# Mutating a minibinder against barstar

The target is barstar, the barnase inhibitor, from Actinomycetes.

Target sequence: MIDLQVRTELGDTVARGDRGFDWTQEFIDLDRSVYPLLSGVCAYLDTVFNQRQVPMLLEELDRLPEGRVLSEASRGEIRRLCSMVSERSHCYLWFVGD

Starting binder: SAFAALSEANQIKAVRAAGANIINQLENDGPEMSNSELALIVRNARQLRREMRRSKSKKVRKMAREYKREIERQLARLGIFLPIQ

Predicted complex (target, then binder):
């Protein structure tokens, strides 16, 4: 299970996704040459993206095969939190592993 | 842990993807990163090293060591001389 959060530089959580998403075999099998950012997300580490990476991350989401890898609900949550990171300096998108 | 439950093949994929992500961030965005951003990268690199060092796979342990060395090299190019461990 991977949880989504927006955190400040000091580690304070200012937003959360409603639930996480599973680190499925489809996600594990993402082609790194096509999905350099998403493919680095895993269930055993925290993965942090900054404001400058948000446009690239959103492009990767748009390239995902429809109905595969991530549900539309999860894609919507990631897009919503990315919007928050884009609009506020010193906020970071966290994919929190366990 | 979630990592230890993975097959060797999936551990290899995870180490390669996470390690390459960290290295790409340092190579492409490193000069523009704040100290706070670099601290997060170092924290993630240390967590990656800690989890992978405990793998029963010799290949995974070797890969983790290689990523450690490359990450330390990239940090040094940015003037940061911190061991990943």
């Amino acid at each position: 299970m991977i949880d989504l959060q927006v955190r400040t530089e000091l580690g304070d959580t200012v937003a959360r996704g409603d639930r996480g998403f599973d680190w499925t075999q489809e996600f594990i099998d993402l082609d790194r040459s096509v999905y350099p950012l998403l493919s680095g997300v895993c269930a055993y580490l925290d993965t942090v993206f900054n404001q400058r990476q948000v446009p690239m991350l959103l492009e990767e989401l748009d390239r995902l095969p429809e109905g595969r890898v991530l549900s539309e609900a999860s894609r919507g949550e990631i897009r919503r939190l990315c919007s928050m990171v884009s609009e506020r300096s010193h906020c970071y998108l966290w994919f929190v592993g366990d | 842990s979630a990592f230890a439950a993975l097959s060797e093949a999936n551990q290899i994929k995870a180490v390669r993807a996470a390690g390459a992500n960290i290295i790409n961030q340092l190579e492409n965005d490193g000069p523009e990163m704040s100290n706070s951003e670099l601290a997060l990268i170092v924290r993630n690199a240390r967590q990656l090293r800690r989890e992978m060092r405990r793998s029963k796979s010799k290949k995974v342990r070797k890969m983790a060591r290689e990523y450690k060395r490359e990450i330390e090299r990239q940090l040094a190019r940015l003037g940061i001389f911190l061991p990943i461990q």

All structures and changes in binding described here are predicted by computation; none has been measured.

## The face of helix 1

Ala17, in the binder's first helix, only grazes the target's Arg32, Ser39 and Gly40. What happens when A17G removes its methyl group?

The predicted gain is large, and the mutation is carried forward. Gly17 makes just as little contact, but binder Asn10 now rests against target Ile28, and binder Asn21 hydrogen-bonds to target Gln53. A hydrogen bond to the target's Asp46 backbone passes from binder Asn44 to Gln47. Glycine usually destabilizes a helix, but here it may let the helix settle closer to the target.

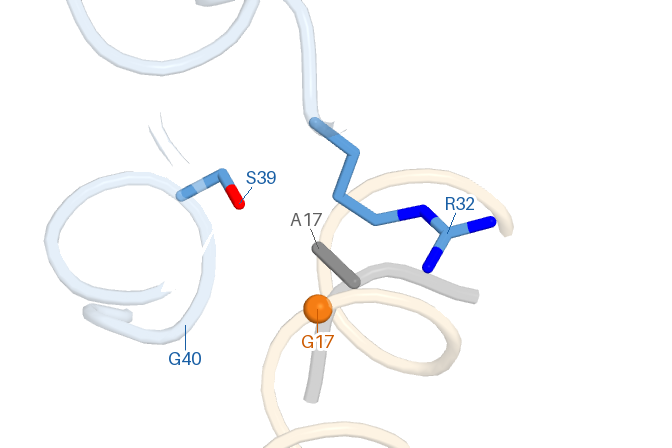
A17G beside target Arg32, Ser39 and Gly40, with the old side chain in gray, the new residue in orange and the target's residues in blue. Each close-up shows one of several predicted models, with close polar atoms joined by dashes; the text follows the consensus of the predictions, so the two can differ.

Binder Ala2, in the opening loop, lies against target Tyr44, while binder Gln25 hydrogen-bonds to the target's Gln53 and Val48 backbone. How does A2I/Q25L compare with the best design so far?

Predicted affinity decreases, and the pair is dropped. Ile2 contacts target Trp23, Ala43 and Asp98 instead, and binder Leu6 also leaves Tyr44. Leu25 cannot make the glutamine's hydrogen bonds and hardly meets the target. Either mutation could be responsible.

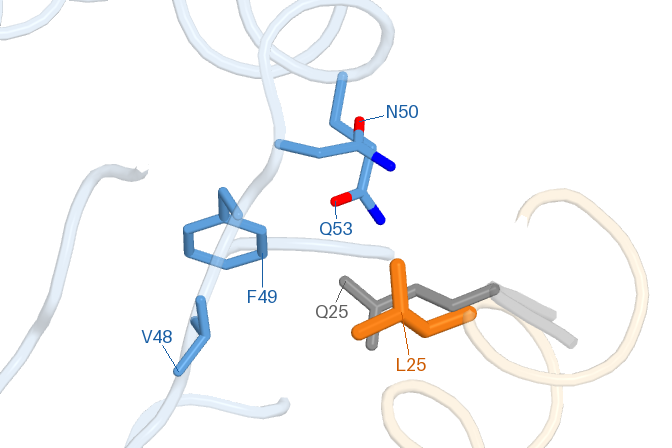
Q25L with target Val48, Phe49, Asn50 and Gln53.

Binder Lys13 leans on target Ile28 and forms a salt bridge with Asp29. In helix 2, binder Glu37 touches and hydrogen-bonds to target Tyr92. What does K13E/E37Q do?

It brings a large predicted loss and is discarded. Glu13 finds a salt bridge with target Arg32, while Gln37 stays against Tyr92 without the hydrogen bond. The new bridge apparently does not compensate, though this round cannot divide the cost between the mutations.

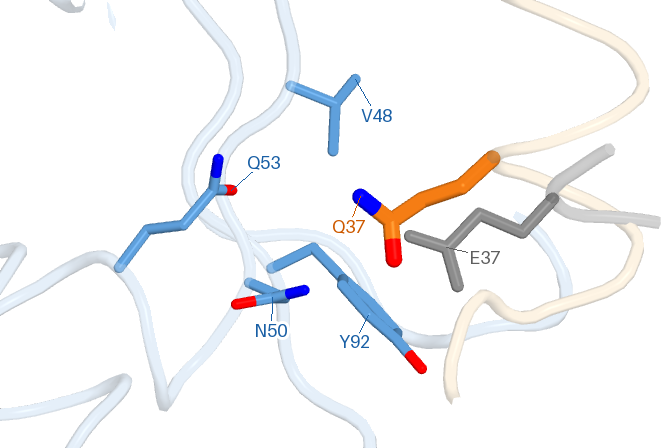
E37Q near target Val48, Asn50, Gln53 and Tyr92, with the old binder laid onto the new pose.

What if K13E is made alone, changing only the lysine that meets target Ile28 and Asp29?

The predicted effect is again strongly negative, so Lys13 stays. Glu13 only brushes target Ile28 and Ser39 and forms no salt bridge. This mutation suffices for a large loss, probably because it puts a negative charge near Asp29 where a positive one used to be.

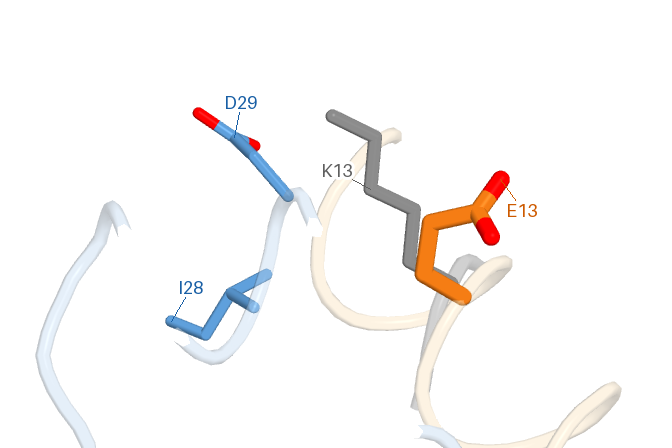
K13E with target Ile28 and Asp29.

## Around the target's Leu45 and Arg32

Binder Gln47, in helix 2, rests on target Leu45 and hydrogen-bonds to the Asp46 backbone. What follows from Q47A?

Predicted affinity is essentially unchanged, and the best design so far stands. Ala47 has only a glancing contact with Leu45 and no hydrogen bond. The glutamine's bond may be worth little more than the bonds it would otherwise make with water.

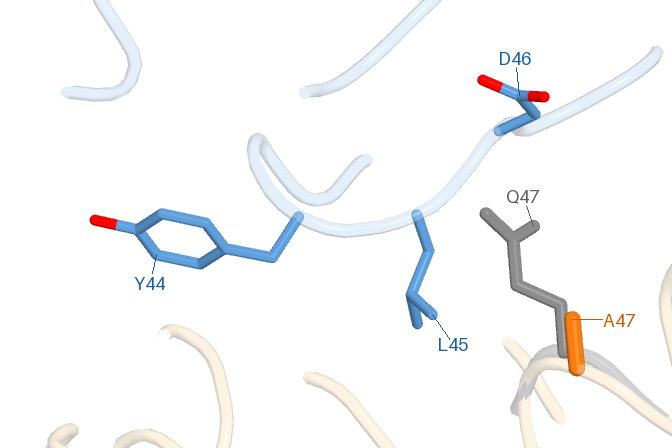
Q47A beside target Tyr44, Leu45 and Asp46.

In helix 1, binder Arg16 lies against another arginine, the target's Arg32. How does reversing its charge with R16E play out?

The predicted effect is neutral, and Arg16 is retained. Glu16 scarcely reaches Arg32, and no salt bridge forms. Any relief from repulsion may be offset by the loss of contact.

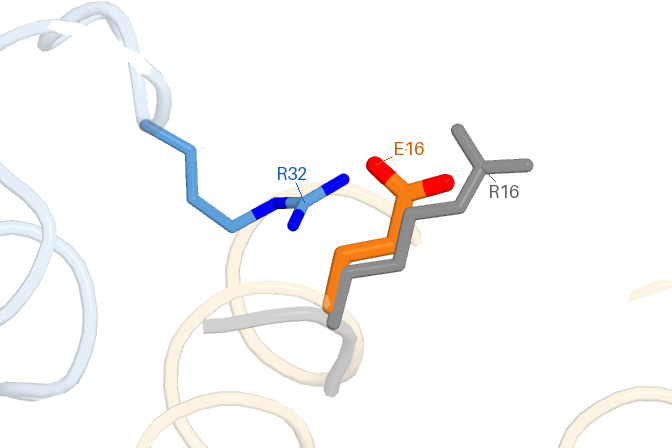
R16E next to target Arg32.

Binder Glu51, in helix 2, skims target Tyr44 and Leu45. Does shortening it with E51D matter?

There is no clear predicted gain or loss, so Glu51 remains. Asp51 settles against Leu45, while binder Gln47 loses its contacts with target Leu45 and Asp46. These changes may cancel, or both may be minor.

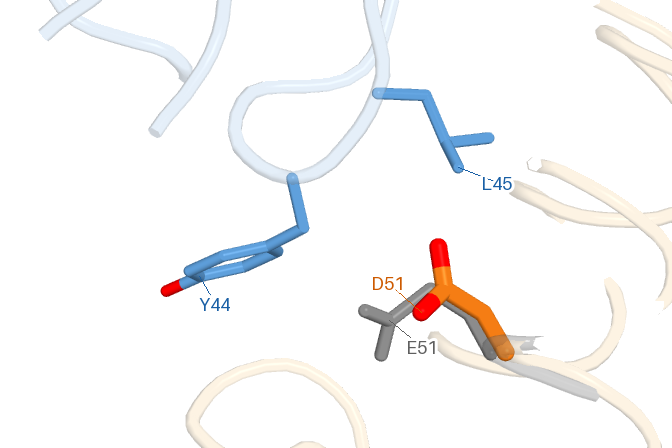
E51D with target Tyr44 and Leu45.

## The target's strands

Binder Arg43, in helix 2, sits near the like charge of target Arg7 in the best design so far. What comes of R43K?

Predicted binding holds level, and the mutation is not adopted. Lys43 keeps the positive charge but has no consistent partner on the target, suggesting that arginine's particular shape adds little in this design.

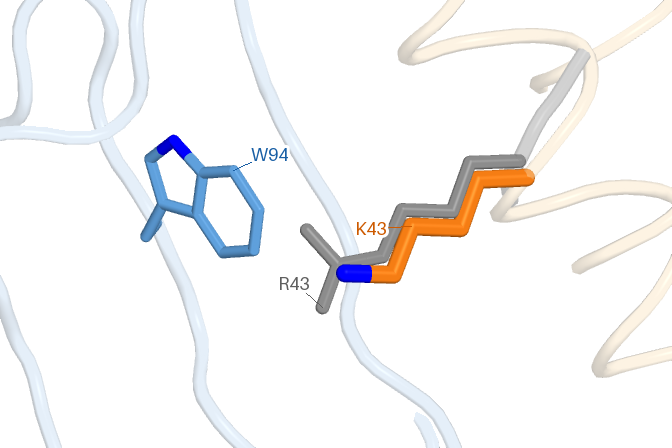
R43K shown with target Trp94.

On the same helix, binder Leu40 fits against target Val48 and Trp94, while binder Asn44 lightly touches target Asp46 and Val48. What is the effect of L40M/N44H?

Predicted affinity stays about the same, and neither mutation is kept. Met40 contacts target Val48, Tyr92 and Trp94, and His44 meets Val48 and Trp94. The contacts do not explain why broader packing brings no benefit.

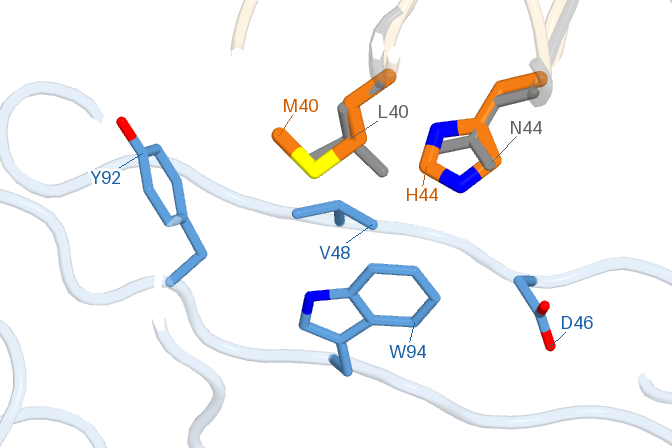
L40M/N44H among target Asp46, Val48, Tyr92 and Trp94.

## Around the target's Ile28

Binder Lys13 engages target Ile28 and Asp29, whereas binder Glu51 hardly reaches target Tyr44 and Leu45. How does K13N/E51W fare?

The predicted result is a draw, and the pair is set aside. The binder shifts, placing Asn13 against target Trp23 and Ile28, and Trp51 against Tyr44 and Leu45. Binder Ala2 and Phe3 come away from Tyr44. A neutral residue at position 13 may be easier to accommodate than an acidic one, although the tryptophan could be masking a cost.

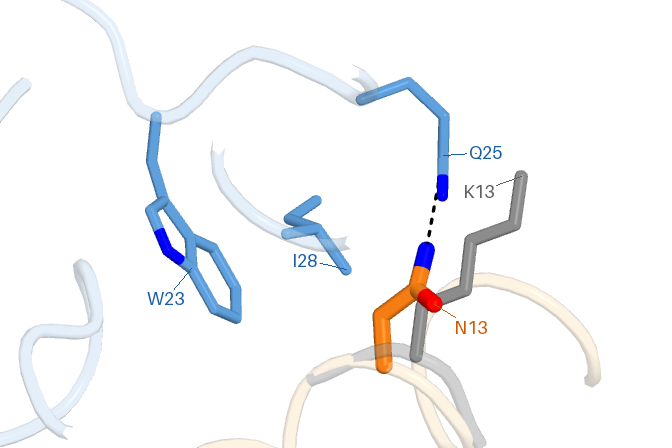
K13N near target Trp23, Gln25 and Ile28, with the old binder laid onto the new pose.

Binder Asn10 hydrogen-bonds to the target's Gln25 and touches Ile28, while binder Asn44 sits loosely by target Asp46 and Val48. What does N10E/N44Q change?

Predicted affinity hardly moves, so both asparagines stay. Glu10 keeps the Ile28 contact without the hydrogen bond, and Gln44 rests on Val48. Binder Lys13 trades its salt bridge for hydrogen bonds to the backbone of target Ile28 and Leu30, which suggests that the bridge itself is replaceable.

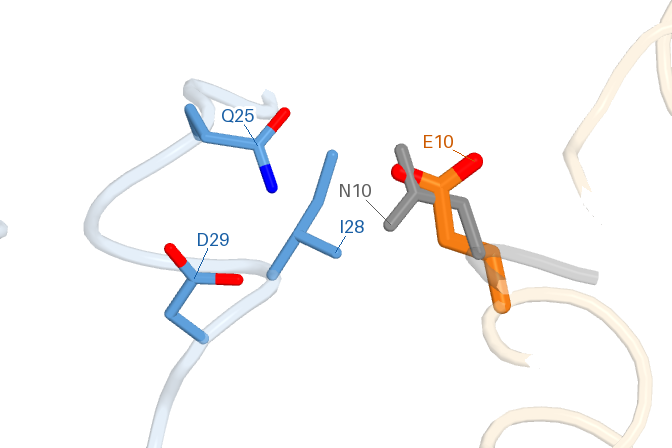
N10E with target Gln25, Ile28 and Asp29.

## Helix 2 and its neighbours

Binder Ser36 touches target Glu9, and binder Glu37 lies against target Tyr92 and hydrogen-bonds to it. What happens when S36A/E37D makes both smaller?

Predicted affinity increases, and both mutations join the best design so far. Ala36 still touches Glu9, while Asp37 keeps the Tyr92 hydrogen bond and adds a salt bridge with target Arg52. Binder Leu40 and Arg43 gain contacts with target Tyr92 and Trp94, respectively. The new bridge is a plausible cause, but neither mutation is tested alone.

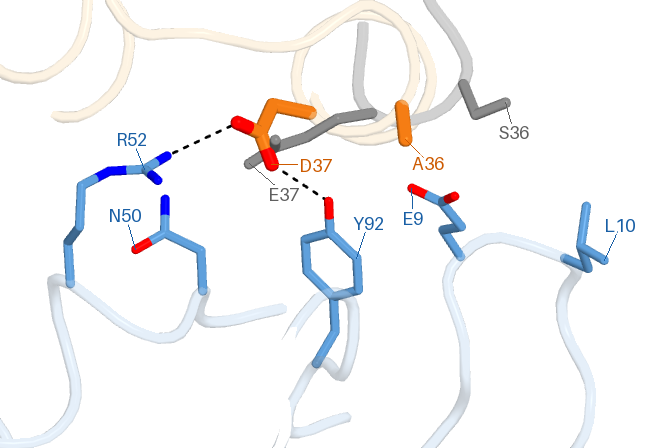
S36A/E37D among target Glu9, Leu10, Asn50, Arg52 and Tyr92.

Binder Leu48 makes only faint contact with target Leu45. What does introducing a charge through L48K do?

The predicted effect is negative, and Leu48 is kept. Lys48 lies along Leu45 and hydrogen-bonds to the target's Asp46 backbone. However, binder Phe3, Asn10 and Ala14 lose their respective interactions with target Tyr44, Gln25 and Trp23. The local additions seem to come at the expense of the fit elsewhere.

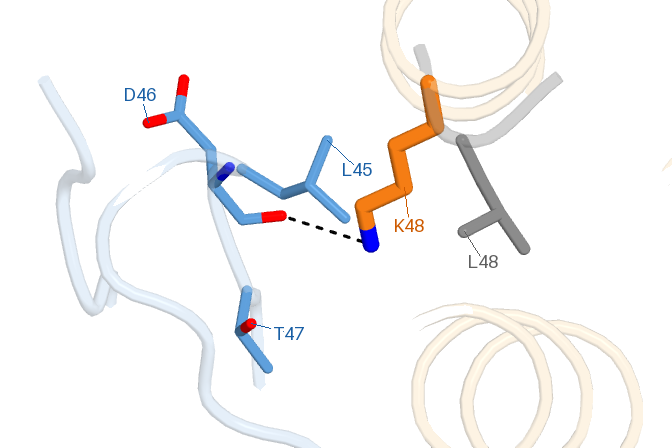
L48K beside target Leu45, Asp46 and Thr47.

Binder Leu40 now sits against target Tyr92 and Trp94. What results from trimming it with L40A?

Predicted affinity decreases sharply, so the leucine stays. Ala40 reaches neither ring and only grazes target Val48, and binder Arg43 loses a salt bridge with target Asp46. A methyl group is probably too small to cover this aromatic surface, which methionine still reached in the earlier paired round.

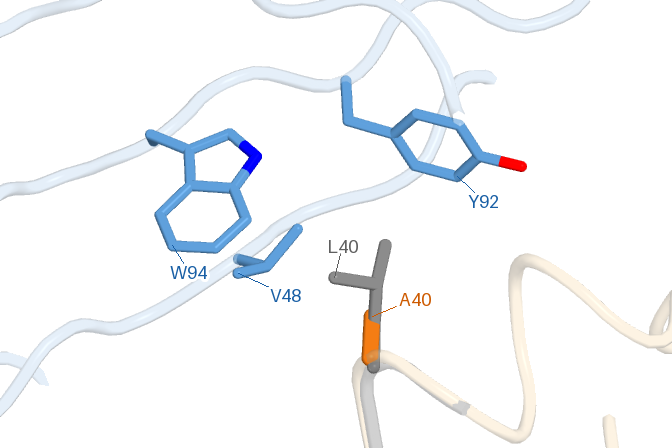
L40A with target Val48, Tyr92 and Trp94.

On helix 1, the binder's Gln25 hydrogen-bonds to the target's Val48 backbone and Gln53. How does the shorter amide of Q25N perform?

No appreciable change is predicted, and the glutamine is retained. Asn25 loses both bonds and only brushes target Asn50 and Gln53, while binder Asn21 gains a hydrogen bond to the target's Leu37 backbone. The glutamine's bonds thus appear dispensable here, which cautions against blaming them for the A2I/Q25L result.

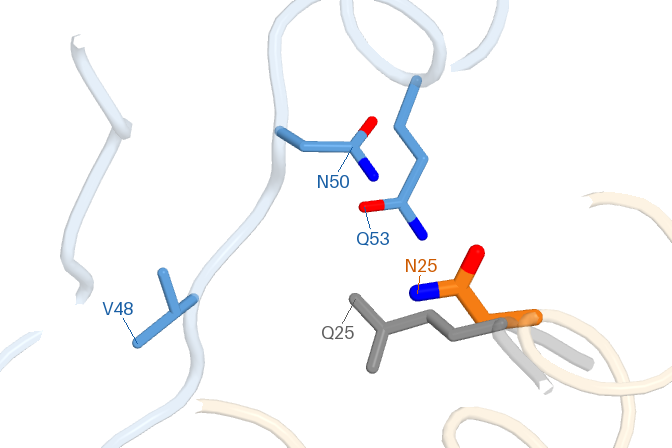
Q25N near target Val48, Asn50 and Gln53.

Binder Asn44 still has only marginal contact with target Asp46 and Val48. What does N44M bring?

The predicted effect is positive, and Met44 is carried forward. It lies across target Thr47 and Val48, while binder Asn21 and Glu32 gain contacts with target Gly40 and Arg52, respectively. A flexible, nonpolar chain likely suits this strand surface. The more polar histidine and glutamine also reached Val48 without a gain, though each came with another mutation.

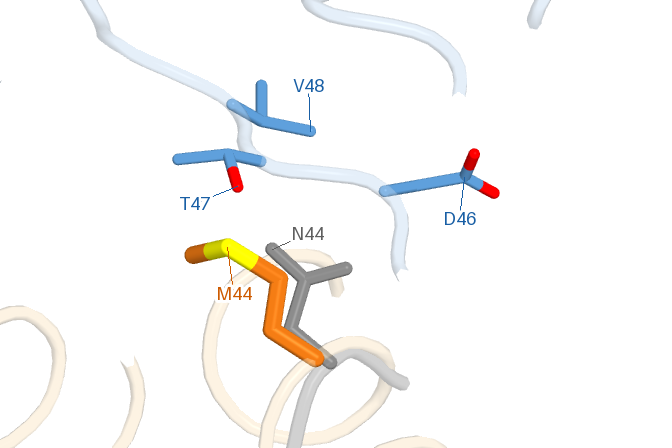
N44M beside target Asp46, Thr47 and Val48.

## Charged positions across the interface

Binder Glu32, in helix 1, rests against target Arg52. What happens when E32R reverses its charge?

The predicted effect is negligible, and Glu32 remains. Arg32 of the binder rests against Arg52 too. The glutamate formed no salt bridge there, so this contact may depend little on charge.

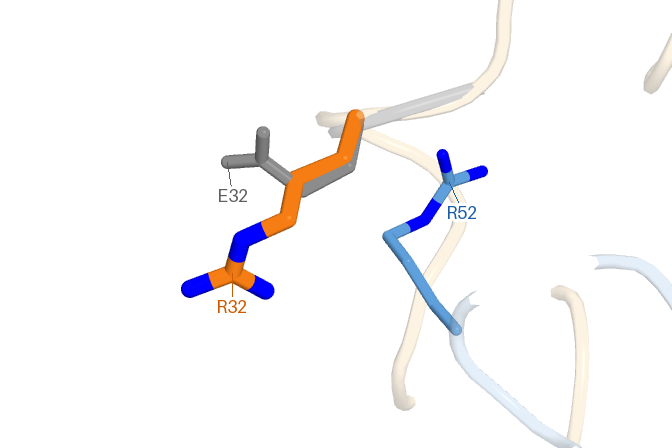
E32R next to target Arg52.

Binder Asn10 contacts target Gln25 and Ile28, while binder Asp37 pairs with target Arg52 and hydrogen-bonds to Tyr92 through both side chain and backbone. How does N10E/D37E turn out?

A large predicted loss follows, and the pair is rejected. Glu10 hardly touches its neighbours, and binder Lys13 exchanges its Ile28 packing and Asp29 bridge for bonds to the target's backbone. Glu37 keeps the Arg52 bridge, but loses the backbone bond to Tyr92 and approaches the negative target Glu9. Repulsion there may contribute. N10E was tolerated alongside N44Q, but in a different design, so neither mutation can take sole blame.

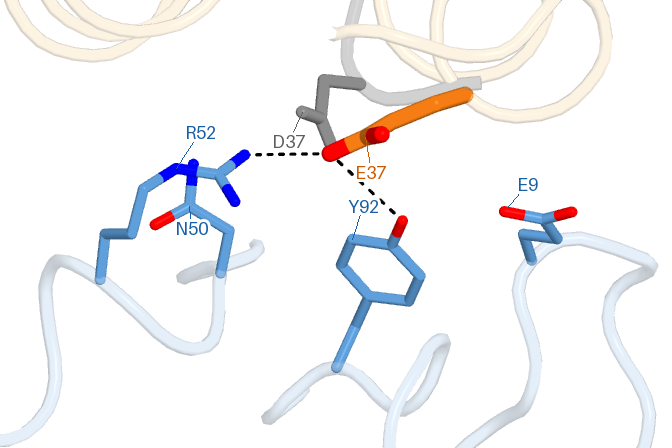
D37E among target Glu9, Asn50, Arg52 and Tyr92.

Binder Glu51 now lies against target Leu45. What does the nonpolar replacement E51L do?

Predicted affinity is about the same, and the mutation is left out. Leu51 keeps the Leu45 contact, binder Gln47 gains a hydrogen bond to target Asp46, and binder Arg43 nears target Arg7. Together with the aspartate and tryptophan rounds, this suggests a permissive position.

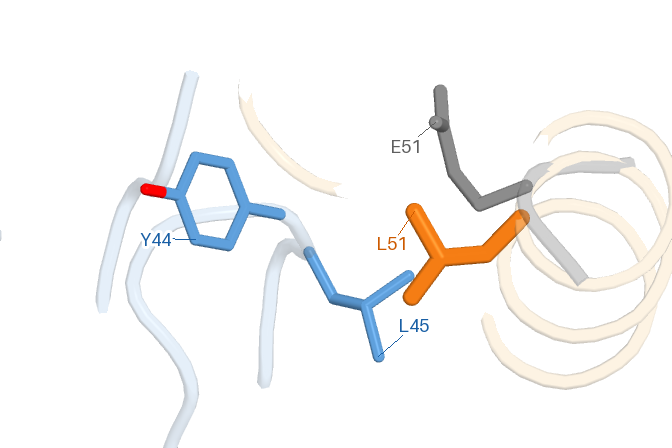
E51L with target Tyr44 and Leu45.

## The whole interface

The best design overall carries A17G/S36A/E37D/N44M. It shows a large predicted gain over the start, and its interface is modelled with confidence.

Final binder: SAFAALSEANQIKAVRGAGANIINQLENDGPEMSNADLALIVRMARQLRREMRRSKSKKVRKMAREYKREIERQLARLGIFLPIQ

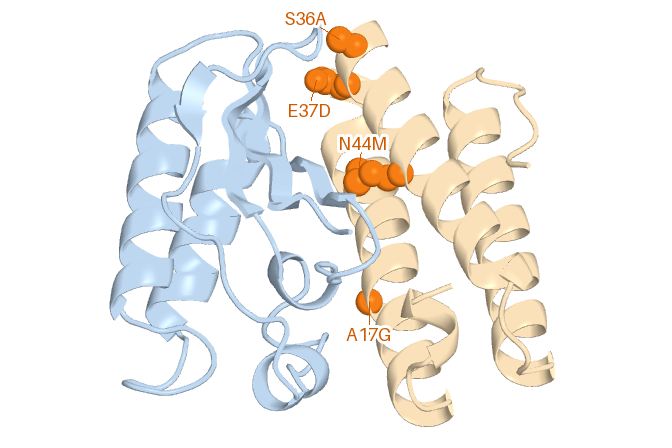
The final complex, with the target in pale blue, the binder in pale orange and the side chains that differ from the start as orange spheres.

On the binder's helix 1, the predictions favor glycine at position 17, facing target Arg32, Ser39 and Gly40. They favor lysine over glutamate at position 13, beside target Ile28 and Asp29.

On helix 2, they favor substantial nonpolar side chains against the target's strands: Leu40 on target Tyr92 and Trp94, and Met44 on target Thr47 and Val48. Binder Ala36 and Asp37 are favored as a pair, with the short acid engaging target Arg52 and Tyr92. Binder Asp29 also bonds to target Asn50 and Arg52, but its importance is untested. Binder positions 16, 32, 43, 47 and 51 tolerate the replacements tried.

The predictions argue against glutamate at 13, alanine at 40, lysine at 48, and the pairs A2I/Q25L and N10E/D37E. Overall, they favor a binder that leaves room at position 17, covers the target's strands with nonpolar side chains, and keeps its own acids away from the target's Asp29 and, less certainly, Glu9.